Q: The target is the bacterial disulfide-bond oxidoreductase YfcG: MTLKIYGAPRSRAFRVLWAAEELGIPYEHIPTDFQDGSKKPEFLAINPNGRIPAIDDGGFHLFESLAITMYLAKKHGGAKLYPATPEAEACLWQWSLWGANEIELPLVQWIGNRYVLPPDKRSETIAAEAEAKLPRPLAVLDAHLANRQYMVGDAFTIADLNVASLLYTAWFNKADLSRWPNVKAWLDRILARPGALKARKLREV

The starting antibody Fv, numbered sequentially along each chain, is: VH: QITLKESGPTLVKPTQTLTLTCTVSGFKLEYAGVHWIRQPPGKALEWLGVIYSDDNKLYNAAFMSRLTITKDNSKNQVVLTMNNMDPVDTATYYCARYLDVNPQLGYWGQGTLVTVSS VL: DIQMTQSPSSLSASVGDRVTITCKASQDISALVAWYQQKPGKAPKLLIYDASTRYTGVPDRFSGSGYGTDFTFTISSLQPEDIATYFCQQNYNRTGTFGQGTKLEIK

Predicted structure:
Amino acid sequence: MTLKIYGAPRSRAFRVLWAAEELGIPYEHIPTDFQDGSKKPEFLAINPNGRIPAIDDGGFHLFESLAITMYLAKKHGGAKLYPATPEAEACLWQWSLWGANEIELPLVQWIGNRYVLPPDKRSETIAAEAEAKLPRPLAVLDAHLANRQYMVGDAFTIADLNVASLLYTAWFNKADLSRWPNVKAWLDRILARPGALKARKLREV
Amino acid sequence: QITLKESGPTLVKPTQTLTLTCTVSGFKLEYAGVHWIRQPPGKALEWLGVIYSDDNKLYNAAFMSRLTITKDNSKNQVVLTMNNMDPVDTATYYCARYLDVNPQLGYWGQGTLVTVSS
Amino acid sequence: DIQMTQSPSSLSASVGDRVTITCKASQDISALVAWYQQKPGKAPKLLIYDASTRYTGVPDRFSGSGYGTDFTFTISSLQPEDIATYFCQQNYNRTGTFGQGTKLEIK
């Protein structure tokens, strides 16, 4: 049974598609939009929240994009993207959960209200609040990357993929990351990976 | 058991190219980078460079004009090439690896002494 | 380049003595220093990282402290097997500069 990935490339499904490309696993991408496709009964049977992405892996259903990437890396990556020691695994979860809790919402609000939303949908107040929240977690990430090529150990892991995907829209829209030069340099490297380029081609068309 | 072992010539003439091989065991080169460090007799350790798991490289600026690090994942081998050797390059050469989650050199080879003389 | 200045360059002490070695960084490196032991003809062994954290299997007589620019490595009660050269290394960036070493001898 081929892995089925439900979602749109211009969504959180991007990180799931990217993970599949990095792992070199065959998959069927089933285009599913967040407005209509994710509300159909057949999709709600896979994800009752009616949100993208979700997967069907041989009858095993899973939602939450960051959990999906961790699952795929653990199942298919050997130690490549998912190192086996308890300490390394804990760090993969630490950075992924940290990214979801500290980065994702304010980053979406920042980039949405400065670059992506139609001008008549933008809020200066929301953008300014997001810009006020981001310096602290970005400083933490920047300091962490000062002496590292990668987030965990000395190799690309699912932690790099998860956190870089959270910052992708800031990087792609050329938001000013000059305050965090190690984050900028790391994003330039990580998002230029062959697996990343394949997934980016799906969303940057 | 993670191990690293350096091999190659112990005597090199001035102007010749040094080629050293680091053979690794207990881990795969797709999962960790390998660093090269040297120690001239009686002197401090000098970090030379690294090849990362994804083939990206970083070299010490003092050596980068004559230093190349390559690897063959299928052979578990990392190769240091240093051009235009000089007697001041006489040193013990080590390959090493970081700890699993921390950027410290916790796994070292035994080292190989390379003498550069006529 | 971040320079690590280690002192003393050599040290002679008796079994049971407390031994202290210092390392000074040319800039603030937070707690990002490691300490290594190197016995003659052998590769360095990691003892301490992040200024004060003992690596697995390292006896508790070995300790480290410091923050910023000034770092201290201590052997609380010198043993005969501790004859070695000891090095600090900054881990603040990826090029990791080493101190020049302290040769420890036993009287």

A: All structures and binding outcomes here are computational predictions, and none has been measured.

Q: How do heavy-chain N56→L and P103→Q look for binding?

A: Poor; predicted binding deteriorates. In the starting baseline, N56 grazes target Q149 and Y150, while P103 rests against target N147 and R148. The mutant cannot be placed reliably. Losing proline's rigidity may loosen CDR-H3, but either mutation could be responsible.

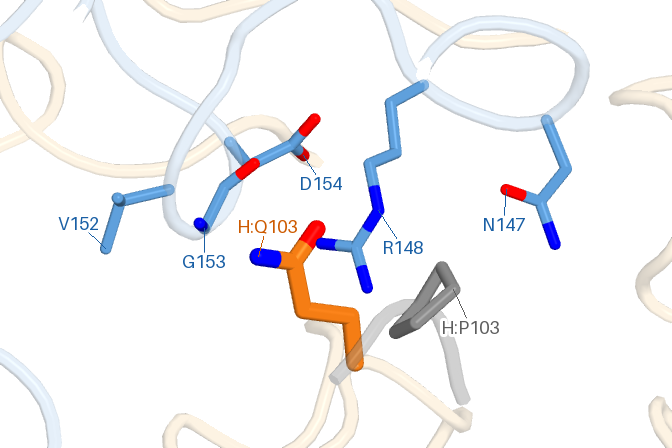
Heavy-chain P103→Q overlaid on the baseline pose, with the old side chain gray, the new one orange, and target residues including N147 and R148 blue. Each close-up shows one of several predicted models, with close polar atoms joined by dashes; a bond that most other predictions lack is treated as absent in the text.

Q: Do heavy-chain Y52→R and D54→E reduce the hold on the target?

A: Yes, the modelled hold is reduced. In CDR-H2, Y52 lies against target Q149, Y150 and D154, while D54 hydrogen-bonds to target Y150 and forms a salt bridge with R193. The mutant's pose is uncertain. Arginine may replace the ring poorly, and glutamate may reach too far.

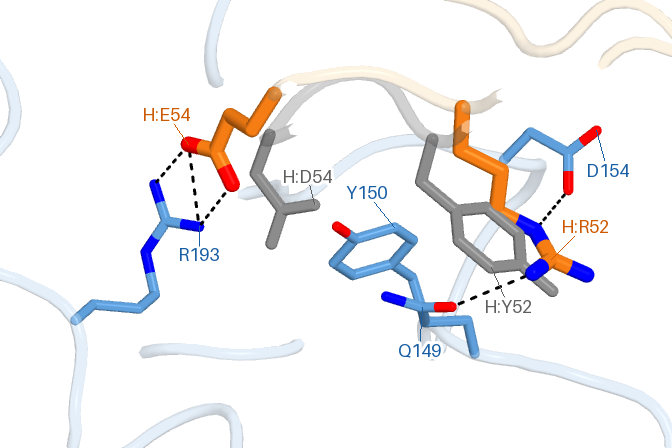
Heavy-chain Y52→R and D54→E beside target Q149, Y150, D154 and R193.

Q: Would heavy-chain E30→D with light-chain N93→R help or hurt?

A: Help, by prediction, so this becomes the baseline. The contacts don't explain why. Heavy-chain E30 brushes target A155 and D30 has no steady partner, while light-chain position 93 only skims target A146 and N147 with either side chain.

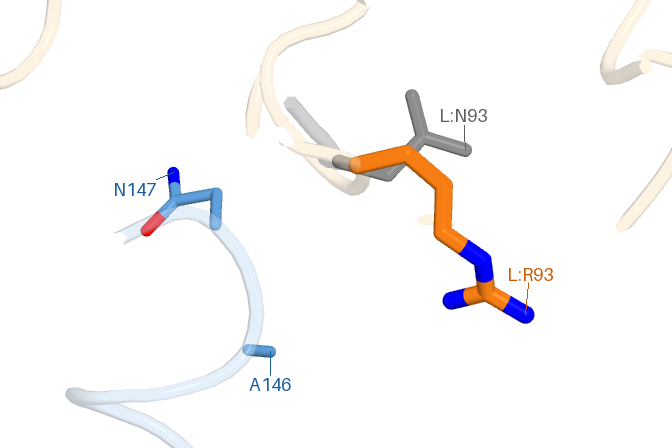
Light-chain N93→R beside target A146 and N147.

Q: Do light-chain L32→F and R94→K push affinity up or down?

A: Predicted affinity hardly moves, and the baseline stays. Position 32 grazes target N147 either way. K94, like R94, lies against target N147 and R148, hydrogen-bonds to Q149 and sits near the similarly positive R189, suggesting that lysine can fill arginine's role.

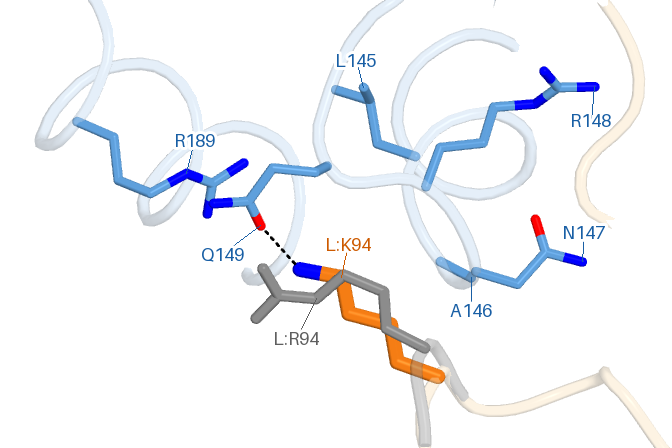
Light-chain R94→K with target N147, R148, Q149 and R189.

Q: Does the mutant with heavy-chain S53→Y and light-chain R93→N hold on as well as the baseline?

A: No, it is predicted to hold far less well. Heavy-chain S53 nestles against target A155, where tyrosine may not fit, though there is no dependable pose to check. Reverting light-chain R93, on the fringe of target A146 and N147, may also cost something.

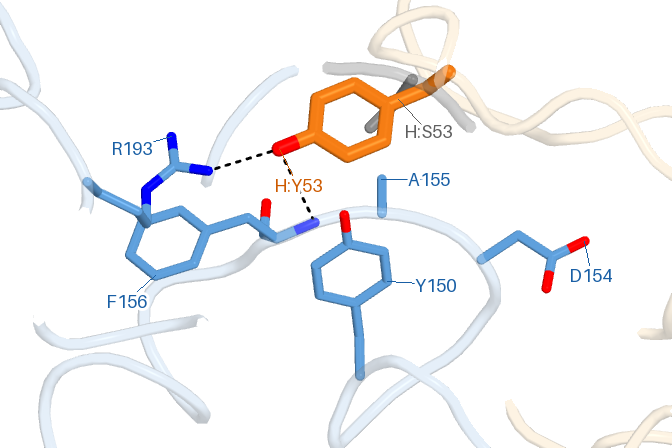
Heavy-chain S53→Y near target D154, A155 and F156.

Q: Is the binder improved by heavy-chain D100→E and light-chain R93→N?

A: It appears not; computed binding worsens sharply. Heavy-chain D100 only skims target T85, V152 and G153, and light-chain R93 is similarly peripheral. With the mutant's placement unresolved, these faint contacts leave the drop unexplained.

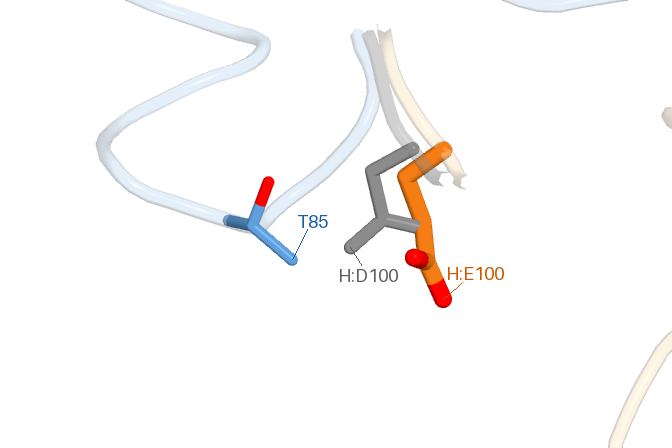
Heavy-chain D100→E beside target T85.

Q: How do heavy-chain Y31→N and light-chain L32→F look?

A: Promising: predicted binding improves, and both join the baseline. Heavy-chain Y31 leans on target A79, whereas N31 hydrogen-bonds to its backbone, a natural role for a small amide beside a loop. Light-chain F32 packs against target A146 and N147, where leucine only grazes N147.

Heavy-chain K28 and D30 also settle against target A79, and heavy-chain D54 against target R193, while light-chain R94 loses its packing with target N147 and R148. Since F32 brings no gain alongside K94, N31 may matter more, but neither is isolated.

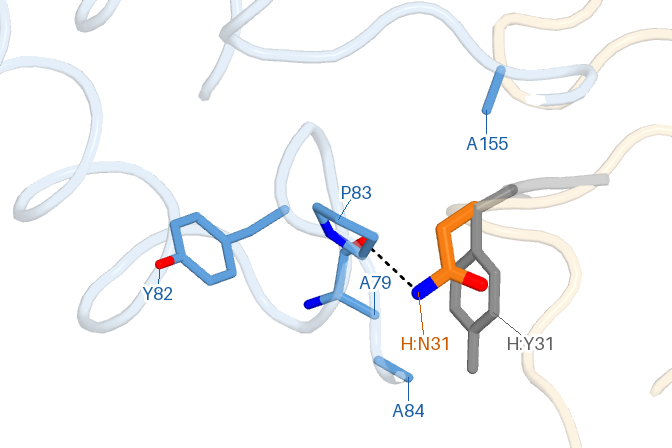
Heavy-chain Y31→N near target A79, Y82, P83 and A84.

Q: Do heavy-chain D54→Y and N102→Q weaken the hold?

A: Yes, the predicted hold is much weaker. N102 only brushes target R148, but D54 bonds to target Y150 and pairs with R193. No trustworthy pose emerges, and trading that acid for a bulky neutral ring seems the likelier cause.

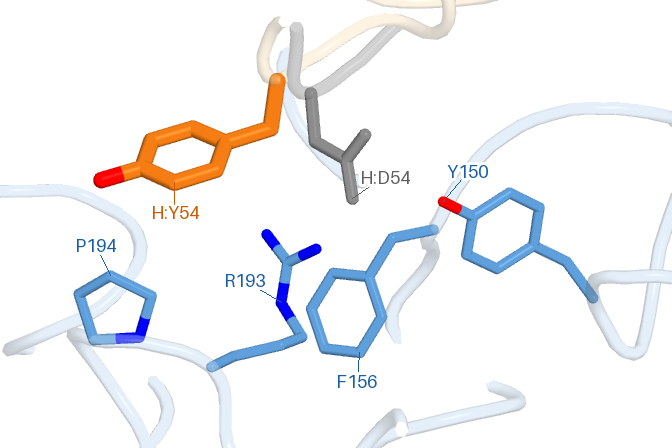
Heavy-chain D54→Y with target Y150, F156 and R193.

Q: Would heavy-chain A32→S and Y98→S help or hurt?

A: They are predicted to help, and both enter the baseline. Y98 presses against target D154, whereas S98 hydrogen-bonds to it; position 32 stays marginal to target D154 and A155. Heavy-chain S53 gains hydrogen bonds to the backbone of target D154 and F156, and heavy-chain D54 gains packing against target Y150. Replacing the large ring with a short hydroxyl side chain may let this target loop sit closer, though S32 could contribute.

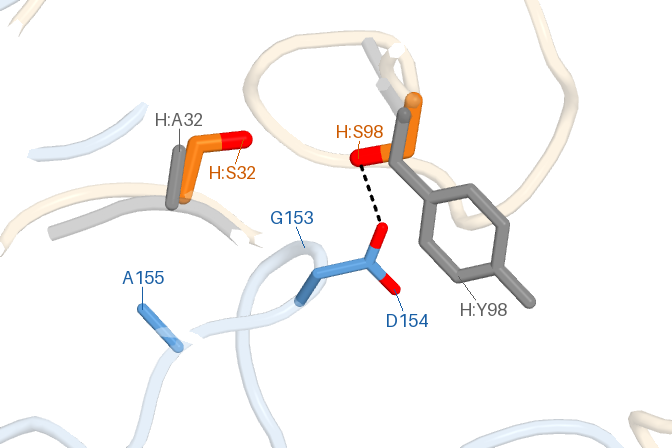
Heavy-chain Y98→S and A32→S beside target G153, D154 and A155.

Q: Which way do heavy-chain N31→I and P103→Y move affinity?

A: Far down, by prediction. In the baseline, N31 bonds to the backbone of target A79 and Y82, and P103 rests on target R148. The new contacts are unknown, but isoleucine's side chain cannot hydrogen-bond, and tyrosine may disturb CDR-H3.

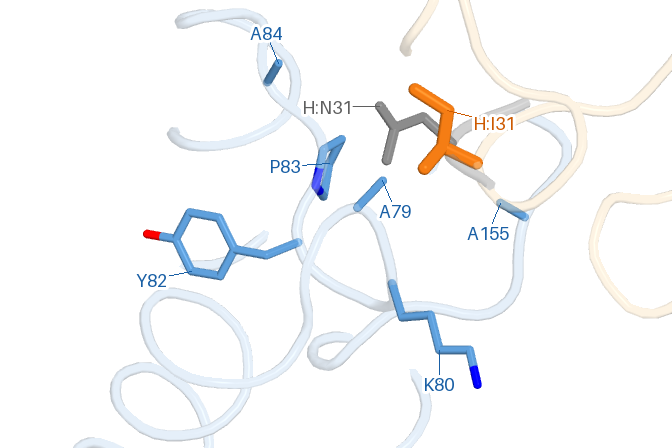
Heavy-chain N31→I near target A79, K80 and Y82.

Q: With heavy-chain D54→R and P103→F, does the binder hold on as well as before?

A: No, its expected hold is far poorer, with no reliable pose. Arginine would put a positive charge where D54 pairs with target R193, probably turning attraction into repulsion. Losing proline's fit against target R148 may add to the damage.

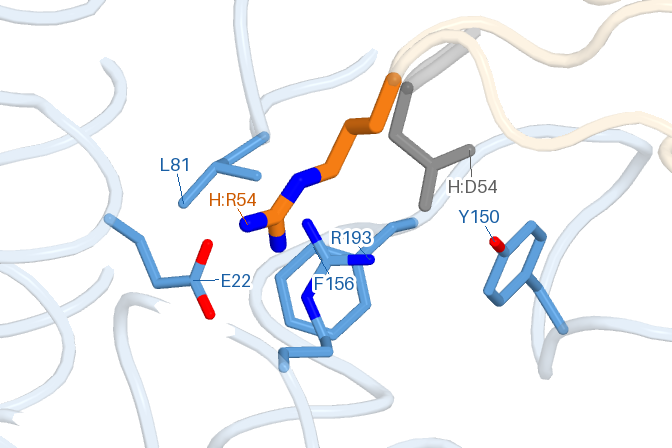
Heavy-chain D54→R overlaid on the baseline pose, near target Y150, F156 and R193.

Q: Is the binder improved by light-chain F32→L and D50→T?

A: It appears not; modelled binding worsens. F32 covers target A146 and N147, while L32 just reaches N147, and T50 loses aspartate's faint contact with that residue. Light-chain R94 regains packing with target N147, but heavy-chain D54 and P103 lose theirs with target R193 and R148, respectively. The broad ring may help seat both chains, although D50 could matter too.

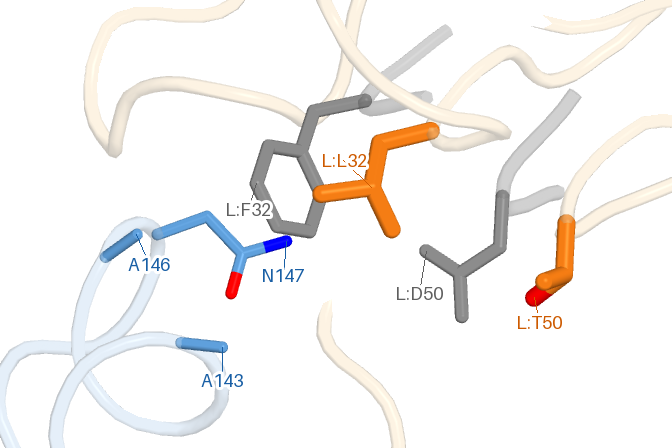
Light-chain F32→L and D50→T beside target A143, A146 and N147.

Q: How do heavy-chain S98→H and light-chain N91→S look?

A: Very poor; predicted binding falls steeply. Heavy-chain S98 hydrogen-bonds to target D154, while light-chain N91 only brushes target N147. Histidine may crowd the space beside D154, but the mutant's pose is too uncertain to tell.

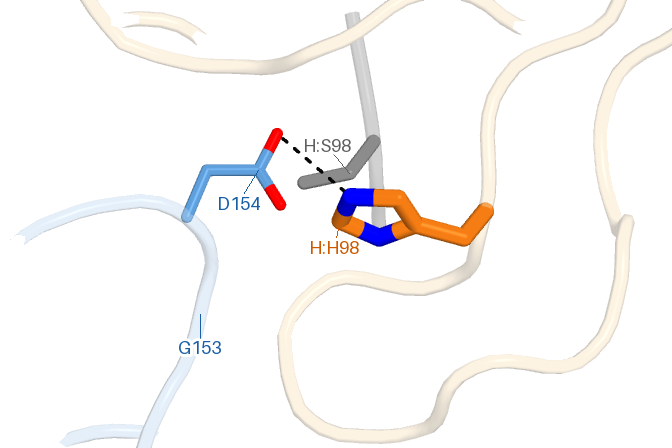
Heavy-chain S98→H beside target G153 and D154.

Q: Do heavy-chain N31→F and light-chain Y92→P reduce the hold?

A: Yes, the computed hold is greatly reduced. Heavy-chain F31 lies against target A79, Y82, P83 and A84 but lacks asparagine's bonds to the backbone. Light-chain P92 loses tyrosine's slight contact with target A146 and N147, and light-chain R94 comes away from target Q149 and R189. Proline may distort CDR-L3, so position 31 need not be the whole cause.

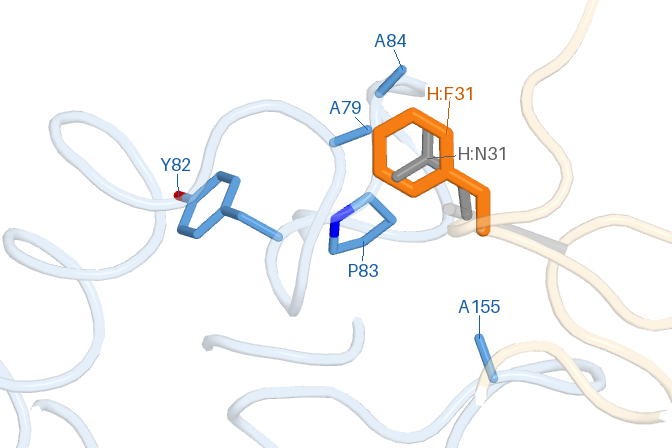
Heavy-chain N31→F with target A79, Y82, P83 and A84.

Q: Would heavy-chain N31→Y and S98→A help or hurt?

A: Hurt badly, according to the prediction. Both positions lose their hydrogen bonds: Y31 merely grazes target A79 and A155, and A98 scarcely meets target D154. Heavy-chain S53 also loses its bonds to target D154 and F156. This suggests that small size alone is insufficient at position 98, though the two effects cannot be separated.

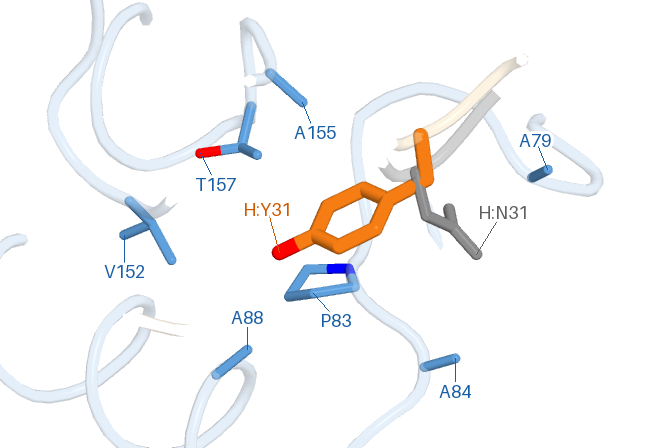
Heavy-chain N31→Y near target A79, P83, A84 and A155.

Q: Which design is best overall?

A: The baseline carrying heavy-chain E30→D, Y31→N, A32→S and Y98→S with light-chain L32→F and N93→R. It has a confidently modelled interface and far better predicted binding than the start.

Its sequence is: VH: QITLKESGPTLVKPTQTLTLTCTVSGFKLDNSGVHWIRQPPGKALEWLGVIYSDDNKLYNAAFMSRLTITKDNSKNQVVLTMNNMDPVDTATYYCARSLDVNPQLGYWGQGTLVTVSS VL: DIQMTQSPSSLSASVGDRVTITCKASQDISAFVAWYQQKPGKAPKLLIYDASTRYTGVPDRFSGSGYGTDFTFTISSLQPEDIATYFCQQNYRRTGTFGQGTKLEIK

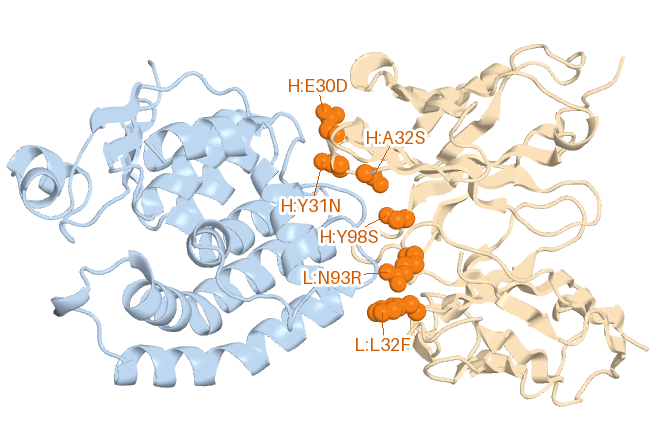
The final complex, with the target pale blue, the binder pale orange and side chains differing from the start as orange spheres.

Q: What does this target want from a binder?

A: The predictions favor compact polar side chains that bond to its loops. On the heavy chain, that means asparagine at 31 for the backbone of target A79 and Y82, serines at 53 and 98 for the target's D154 to F156 stretch, and aspartate at 54 for target Y150 and R193.

Packing surrounds those bonds: aromatic heavy-chain Y52 against target Q149, Y150 and D154, nonpolar heavy-chain V101 against target E87, A88 and C91, and heavy-chain P103 against target R148. On the light chain, the favored choices are an aromatic ring at 32 for target A146 and N147, and a long hydrogen-bond donor at 94 for target Q149.

Because the mutations come in pairs, single-position preferences remain inferences. The predictions argue against bulk at heavy-chain 31, 53 and 98, replacing heavy-chain D54 or P103, and proline at light-chain 92.